The target is an anti-anti-sigma factor from Methanobacterium.

Target sequence: MKITEKIDDNICKLFLDGKLHAYHSIELEKCVNRVIHSGCTCLLLNFKGVDYISSSGLRVVLSSLKQLKKSGGKMVLSNLHPYVMEVFEISGFKQIFEIYGSEEEALKSFEV

Starting minibinder: PSFEAFFILYAIAFLLSSSKGKKKKKHSKKLLEELDRAFEPFFDELIEARRREDGSGGRSLSDFFKSASDDPELQDPFRAFVEAYEALMRN

Modelled complex:
Amino acid sequence: MKITEKIDDNICKLFLDGKLHAYHSIELEKCVNRVIHSGCTCLLLNFKGVDYISSSGLRVVLSSLKQLKKSGGKMVLSNLHPYVMEVFEISGFKQIFEIYGSEEEALKSFEV
Amino acid sequence: PSFEAFFILYAIAFLLSSSKGKKKKKHSKKLLEELDRAFEPFFDELIEARRREDGSGGRSLSDFFKSASDDPELQDPFRAFVEAYEALMRN
């Protein structure tokens, strides 16, 4: 899995590409830690390139939300593939995360 | 109680685990780790069952959950997950 970062002031975008499961989830966790320590208060996880997520992947996304909440920040998700969205629906985690169909919609959520 | 309800309860427990005192935090961390170990096999097996069903024509998630609650291959993982959650909540 590859993670691309784009940081603009306090807004950080992470573009995830590949499969989000046990081993690759460690990379996401490290990346989230790094951007929080660099001053990120608004985190977007863009799932456009994610074609698979496991239970371990779900836990890392949940851990990322926990870290943002502890620092007083906000995390949103965007561009979930239908199969990935179904995993969030089955888990009920769709109710826990702010999920948007597009990056543009997700970024607007930070303007409030 | 539905599978979804327990998954949501799991997520809430995970999000709140660090709000307790140091002694309780240490005990709750161990129980949460046990819950994580029970969650993974249950959830991954449930997702695989759903994907097999999608190949033969999808049902609503509500209908899927009803049939999955009676699936013998899901009973032991589900029981282990529920027991781990209950152990966390009792402590």
């Amino acid at each position: 899995m590859k993670i691309t970062e784009k940081i603009d002031d306090n807004i950080c975008k992470l573009f995830l590409d590949g499969k989000l499961h046990a081993y690759h989830s460690i990379e996401l966790e490290k990346c989230v830690n790094r951007v929080i320590h660099s001053g990120c208060t608004c985190l977007l996880l863009n799932f456009k390139g994610v074609d698979y997520i496991s239970s371990s992947g779900l836990r890392v996304v949940l851990s990322s939300l926990k870290q943002l909440k502890k620092s007083g920040g906000k995390m949103v998700l965007s561009n979930l593939h239908p199969y990935v969205m179904e995993v969030f629906e089955i888990s009920g985690f769709k109710q826990i995360f702010e999920i948007y169909g597009s990056e543009e919609e997700a970024l607007k959520s930070f303007e409030v | 109680p539905s599978f979804e309800a327990f998954f949501i309860l799991y997520a809430i427990a995970f999000l709140l685990s660090s709000s307790k005192g140091k002694k309780k935090k240490k005990h709750s961390k161990k129980l949460l780790e046990e819950l994580d170990r029970a969650f993974e096999p249950f959830f991954d097996e449930l997702i695989e069952a759903r994907r097999r069903e999608d190949g033969s024509g999808g049902r609503s998630l509500s209908d899927f959950f009803k049939s999955a609650s009676d699936d013998p291959e899901l009973q032991d993982p589900f029981r282990a997950f529920v027991e781990a959650y209950e152990a966390l909540m009792r402590n």

Every structure here is a model, and every effect on binding comes from computation rather than experiment.

## Candidate 1

We begin with p.Leu15Glu, p.Phe39Trp and p.Arg51Tyr. On the binder's first helix, Leu15 rests against target Leu62, Leu65 and Lys66. On its second, Phe39 meets target Ser55 and Arg59, and Arg51 meets target Tyr52.

The predicted verdict is destabilizing, so the starting design remains the current lead. No reliable pose emerges. Putting a charge against leucines is a plausible cost, though the swaps cannot be separated.

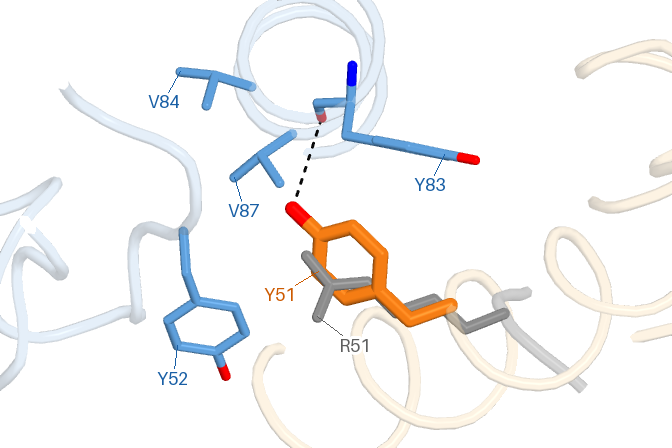
Here is p.Arg51Tyr near target Tyr52 and Tyr83, with the old side chain gray, the new one orange and target residues blue. In every panel, a dashed line is a polar contact in that particular model; the text counts only contacts that most of the models share.

## Candidate 2

Next come p.Asp36Ser and p.Arg50Glu, both on the second helix. Asp36 forms a salt bridge with target Arg59, while Arg50 forms one with target Glu86 and leans on Ile90.

If these swaps were made, binding would probably be badly compromised. The model finds no convincing arrangement, perhaps because serine gives up a charge pair and glutamate turns attraction into repulsion.

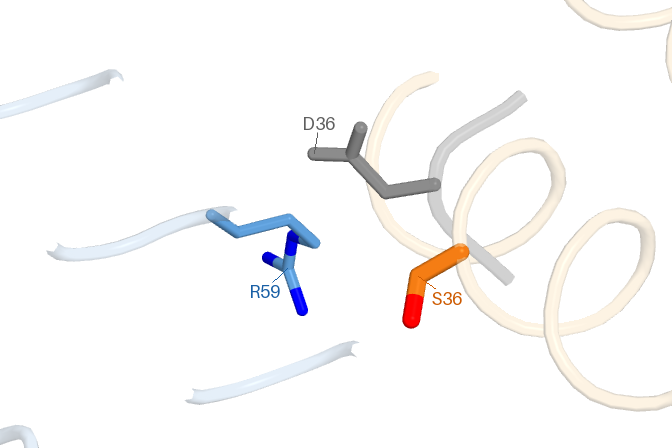
The p.Asp36Ser swap beside target Arg59, overlaid on the earlier pose.

## Candidate 3

Now take p.Leu15Phe, p.Phe43His and p.Leu61Ile. Leu15 adjoins the target's leucines, Phe43 nestles among target Ser55, Leu58, Val87, Ile90 and Ser91, and third-helix Leu61 touches target Glu89 and Ile90.

The change seems to hurt predicted binding greatly. The pose is uncertain, but polar histidine looks poorly suited to Phe43's largely greasy surroundings.

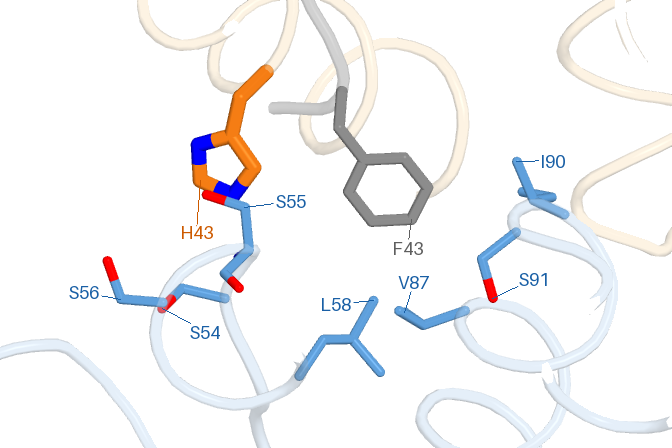
The p.Phe43His swap among target Leu58, Val87 and Ile90, overlaid on the earlier pose.

## Candidate 4

This candidate combines p.Glu4Arg, p.Ser18Asp and p.Glu40Ile. First-helix Glu4 touches target Gly92 and hydrogen-bonds to Gln95. Loop residue Ser18 grazes target Lys66. Second-helix Glu40 touches target Ser55 and hydrogen-bonds to Ser56.

Our computed verdict is stabilizing, and all three swaps enter the current lead. Arg4 hydrogen-bonds to the backbone of target Glu89, Asp18 forms salt bridges with target Lys66 and Lys70, and Ile40 sits against target Ser55 with a backbone hydrogen bond. Matching an acid to the lysines may help, but no swap earns the credit alone.

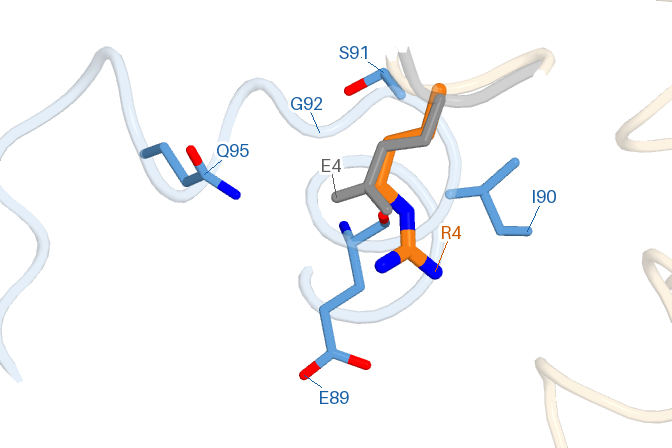
The p.Glu4Arg swap near target Glu89, Gly92 and Gln95.

## Candidate 5

Consider p.Phe7Tyr, p.Asp44Ser and p.Phe65Met, each on a different helix. Phe7 lies against target Ser91, Asp44 hydrogen-bonds to target Ser55, including its backbone, and Phe65 covers target Ile90.

With these swaps, binding would probably be much weaker. There is no dependable pose to inspect, although serine may be too short to replace aspartate's hydrogen bonds.

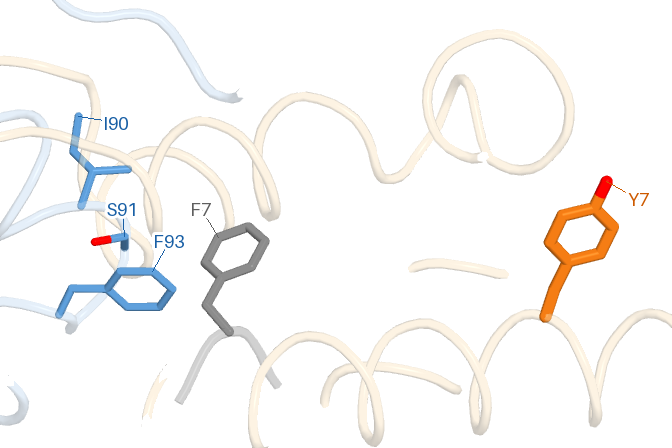
The p.Phe7Tyr swap near target Ile90, Ser91 and Phe93, overlaid on the earlier pose.

## Candidate 6

Here we have p.Ile40Val and p.Arg79Ala. Ile40 sits against target Ser55, while Arg79, on the fourth helix, makes no lasting target contact.

The pair seems to hurt badly in the prediction. Val40 only brushes target Ser55, and Ala79 stays off the interface. Isoleucine's extra carbon may provide necessary reach, though losing Arg79 could affect the binder itself.

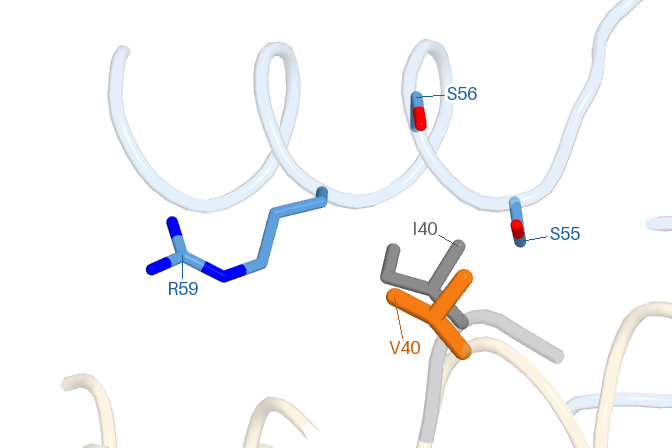
The p.Ile40Val swap near target Ser55, Ser56 and Arg59.

## Candidate 7

We turn to p.Phe14Trp and p.Arg51Ile. First-helix Phe14 spans target Arg59, Leu62, Ser63 and Lys66. Arg51 now touches target Tyr52 and Tyr83, hydrogen-bonding to the latter.

This variant is predicted to destabilize binding. Trp14 loses its packing with target Ser63 and Lys66, Ile51 keeps only packing with target Tyr83, and binder Tyr10 loses a hydrogen bond to target Arg59. The larger ring may fit awkwardly, and isoleucine's side chain cannot hydrogen-bond.

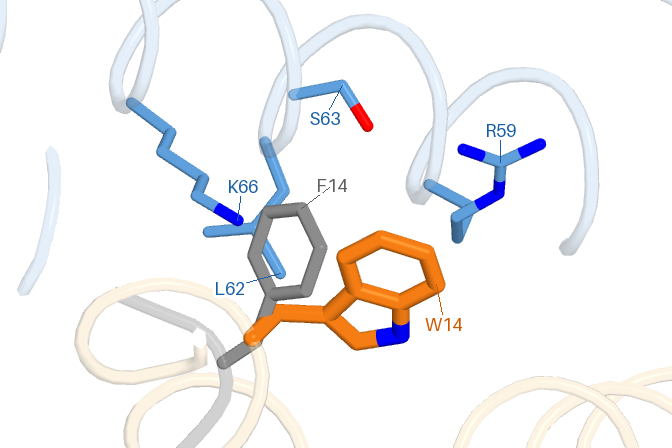
The p.Phe14Trp swap beside target Arg59, Leu62, Ser63 and Lys66.

## Candidate 8

The next swaps are p.Phe14Leu and p.Asp18Ala. Phe14 lies across the target helix carrying Leu62, and Asp18 pairs with target Lys66 and Lys70.

If both were made, binding would probably suffer severely. No trustworthy pose results. Alanine cannot form salt bridges, a likely cost, but leucine's share is unknown.

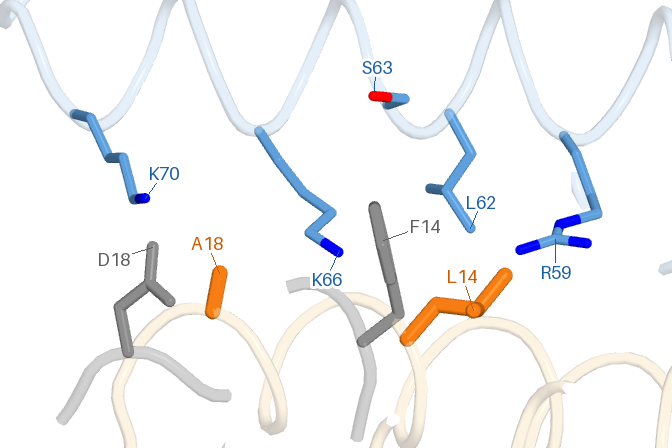
The p.Phe14Leu and p.Asp18Ala swaps near target Leu62, Lys66 and Lys70.

## Candidate 9

On the first helix, we have p.Phe7Asn and p.Tyr10Leu. Phe7 touches target Ser91, while Tyr10 hydrogen-bonds to target Arg59 and rests on Phe93.

These changes seem to do heavy damage to modelled binding. The binder's placement is unresolved. Losing both rings and the tyrosine hydroxyl may leave this helix with too little grip.

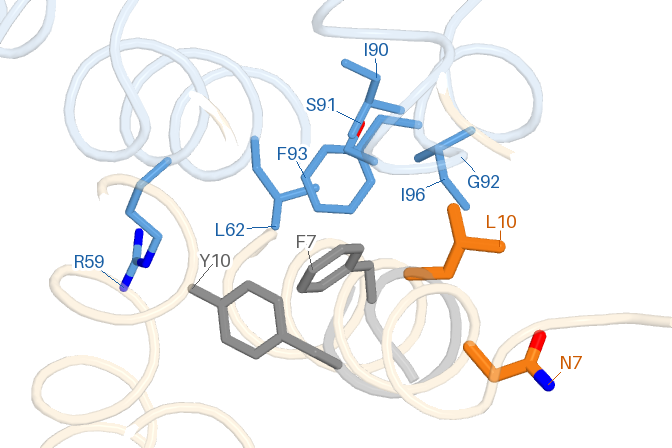
The p.Phe7Asn and p.Tyr10Leu swaps near target Arg59, Ser91 and Phe93, overlaid on the earlier pose.

## Candidate 10

Now consider p.Phe14Val and p.Lys66Glu. Phe14 stretches from target Arg59 to target Lys66. The binder's own Lys66, on its third helix, has no persistent target contact.

The predicted verdict is strongly stabilizing, and both swaps join the current lead. Val14 keeps only target Arg59 and Leu62, and binder Glu66 remains clear of the target. Binder Tyr10 shifts its packing from target Phe93 to Arg59, and Ile40 gains target Ser56. A compact, beta-branched residue may let the helix settle better, but the contacts don't explain so large a gain, and the charge reversal could contribute.

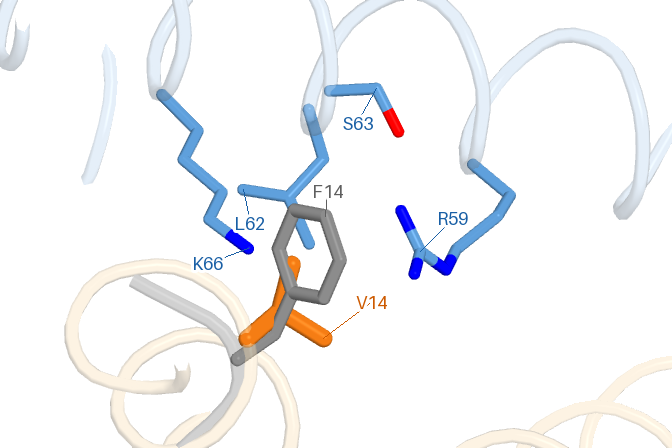
The p.Phe14Val swap beside target Arg59, Leu62, Ser63 and Lys66.

## Candidate 11

This one carries p.Tyr10Trp, p.Ile40Leu and p.Phe43His. Tyr10 holds target Arg59, Ile40 meets target Ser55 and Ser56, and Phe43 occupies the patch around target Leu58 and Val87.

Were these swaps made, binding would probably be greatly compromised. Trp10 takes over part of Phe43's patch, His43 moves to target Tyr52 and Tyr83, and Leu40 merely skims target Tyr52. The binder apparently slides out of register, perhaps for want of its phenylalanine anchor.

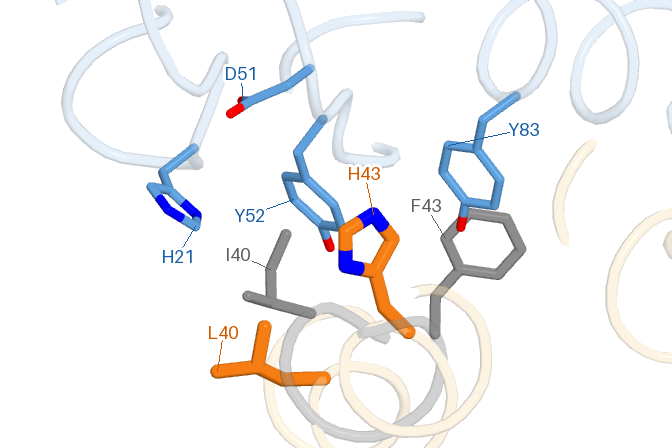
The p.Phe43His and p.Ile40Leu swaps near target Tyr52 and Tyr83, with the old binder overlaid on the new pose.

## Candidate 12

Next are p.Ile8Arg, p.Ala11Gly and p.Arg51Lys. On the first helix, Ile8 covers target Gly92, and Ala11 tucks against target Leu62, Phe93 and Ile96. Arg51 rests on target Tyr83.

The combination seems to hurt predicted binding sharply. Arg8 adds a hydrogen bond to target Gln95, but Gly11 hardly reaches alanine's partners, and Lys51 leaves target Tyr83. Glycine probably opens a hydrophobic gap and loosens the helix.

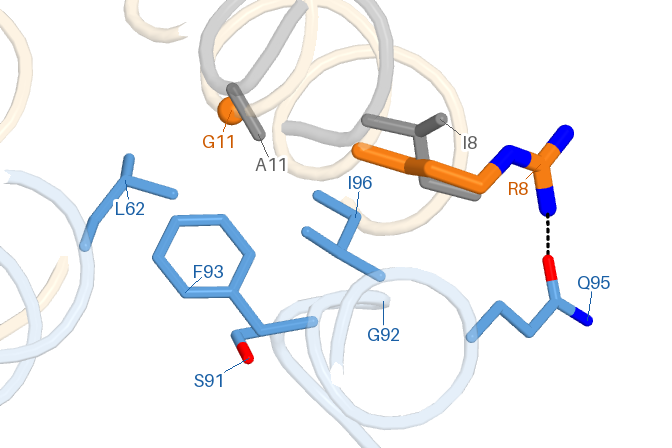
The p.Ile8Arg and p.Ala11Gly swaps near target Leu62, Gly92, Phe93 and Gln95.

## Candidate 13

Take p.Arg4Lys, p.Ile47Val and p.Arg50Asn. Arg4 touches target Gly92, second-helix Ile47 touches target Val87, and Arg50 engages target Glu86 and Ile90.

The computed verdict is strongly destabilizing. Lys4 keeps target Gly92, but Val47 just grazes target Tyr83, and Asn50 holds nothing consistently. The shorter second-helix side chains likely sacrifice both packing and a salt bridge.

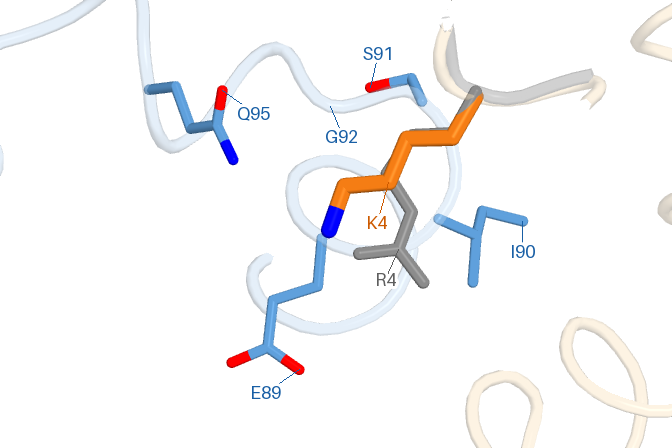
The p.Arg4Lys swap near target Glu89, Gly92 and Gln95.

## Candidate 14

Here the swaps are p.Ser17Phe and p.Leu61Val. First-helix Ser17 hydrogen-bonds to target Lys66, and Leu61 lies against target Glu89 and Ile90.

With this pair, binding would probably be compromised. Val61 retains leucine's partners, but Phe17 finds no steady one, and binder Asp18 trades its salt bridge with target Lys66 for one with Arg59. Disturbing the polar contacts around that lysine may be the cost.

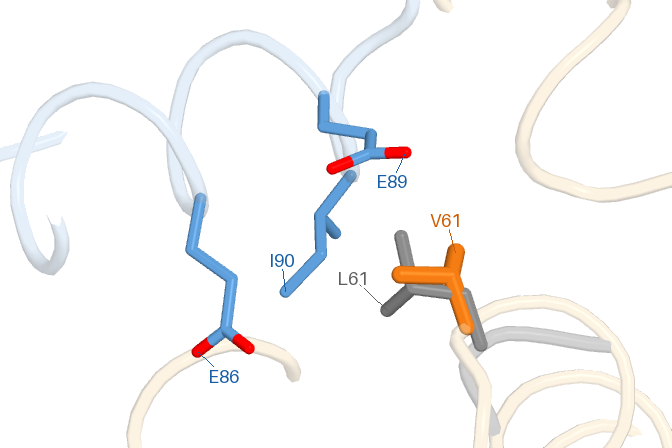
The p.Leu61Val swap near target Glu86, Glu89 and Ile90.

## Candidate 15

On the second helix come p.Leu46Gln and p.Asp54Asn. Leu46 presses against target Ile90, while Asp54 sits near the similarly charged target Glu86.

The change seems to hurt modelled binding greatly, leaving no credible pose. Any relief from charge repulsion may be outweighed by putting polar glutamine against target Ile90.

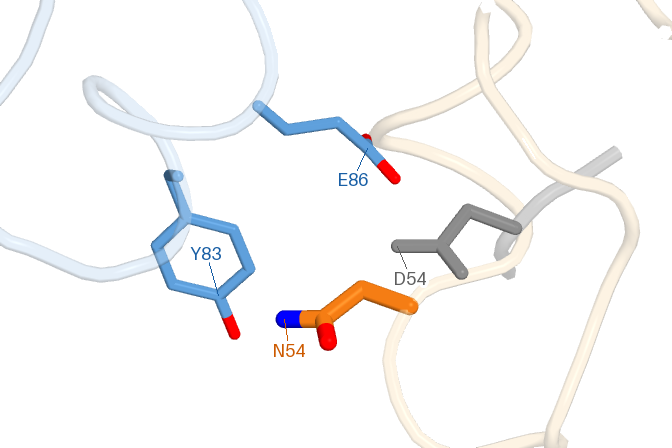
The p.Asp54Asn swap near target Tyr83 and Glu86, overlaid on the earlier pose.

## Candidate 16

Staying on that helix, we have p.Phe39Asn and p.Ile47Leu. Phe39 touches target Ser55, and Ile47 touches target Val87.

This variant is predicted to be highly destabilizing, and its pose is doubtful. Asparagine removes a broad nonpolar surface and leucine changes the branching, so either could disturb the packing.

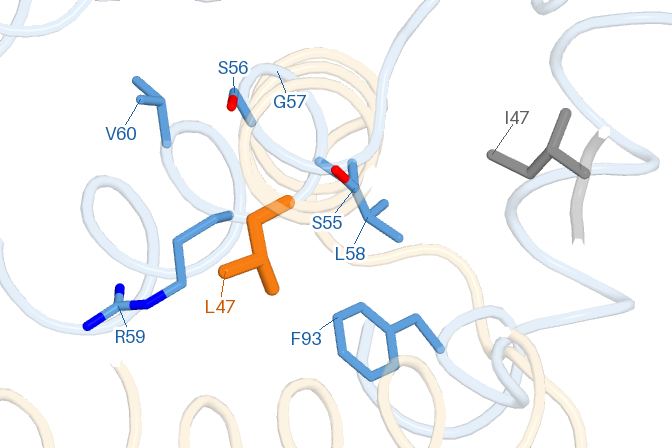
The p.Ile47Leu swap with target Ser55, Leu58 and Arg59, overlaid on the earlier pose.

## Candidate 17

Now we pair p.Ile8Leu with p.Leu61Val. Ile8 covers target Gly92, and Leu61 meets target Glu89 and Ile90.

If these swaps were made, binding would probably be far weaker. Leu8 adds target Ile96, while Val61 keeps only target Ile90. Both Val61 candidates fall short, suggesting leucine's reach matters, but such modest contact changes don't explain this large drop.

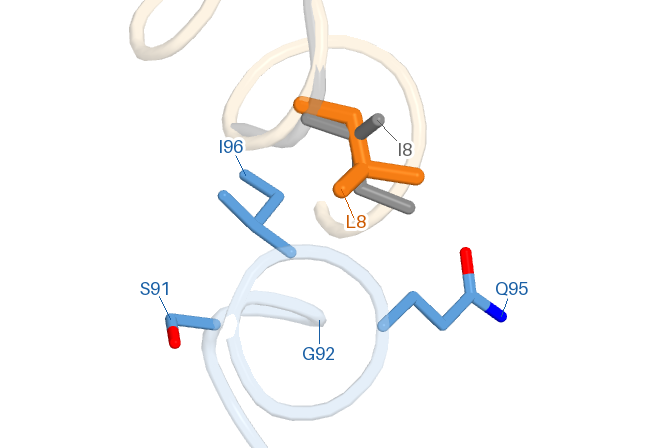
The p.Ile8Leu swap near target Gly92, Gln95 and Ile96.

## Candidate 18

Consider p.Phe7Leu and p.Val14Ile. Phe7 rests on target Ser91, and Val14 on target Arg59 and Leu62.

The change seems to do essentially nothing to predicted binding, so the current lead stays. Both new residues keep those partners. Ile14 adds a backbone hydrogen bond to target Lys66, while binder Asp18 loses its salt bridge there. Similar hydrophobic side chains appear tolerable, though their effects could cancel.

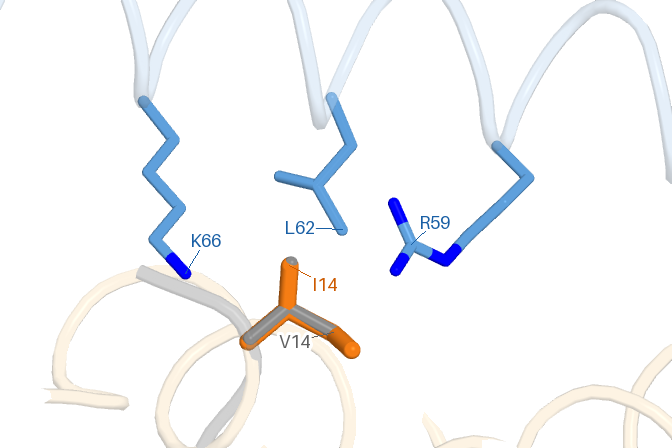
The p.Val14Ile swap beside target Arg59, Leu62 and Lys66.

## What the predictions favor

The best design is candidate 10, predicted to bind far better than the start, with a confidently modelled interface. It carries p.Glu4Arg, p.Phe14Val, p.Ser18Asp, p.Glu40Ile and p.Lys66Glu.

Final sequence: PSFRAFFILYAIAVLLSDSKGKKKKKHSKKLLEELDRAFIPFFDELIEARRREDGSGGRSLSDFFESASDDPELQDPFRAFVEAYEALMRN

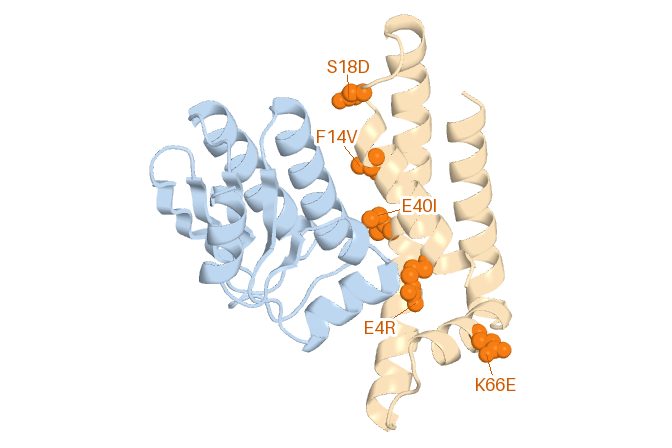
The final complex, with the target pale blue, the binder pale orange and changed side chains as orange spheres.

Because swaps always come in groups, preferences at single positions remain inferences. The predictions favor a hydrophobic center: binder Phe43 against target Leu58, Val87 and Ile90, supported by Leu46, Ile47, Leu61 and Phe65. Along the first helix, they favor hydrophobic residues at 7, 8 and 15, alanine at 11, and valine or isoleucine at 14, together covering the target from Leu62 across to Gly92.

Around that center, they favor complementary polar groups: binder Asp18 and Ser17 by the target's lysines, Asp36 and Tyr10 by target Arg59, and Arg50 by target Glu86. Target Ser55 appears best served by binder Asp44's hydrogen bonds, with Phe39 and Ile40 alongside.

The predictions argue against polar residues at binder positions 15, 39, 43 and 46, glycine at 11, shorter side chains at 40, 47 and 61, and removing the charges that pair with the target.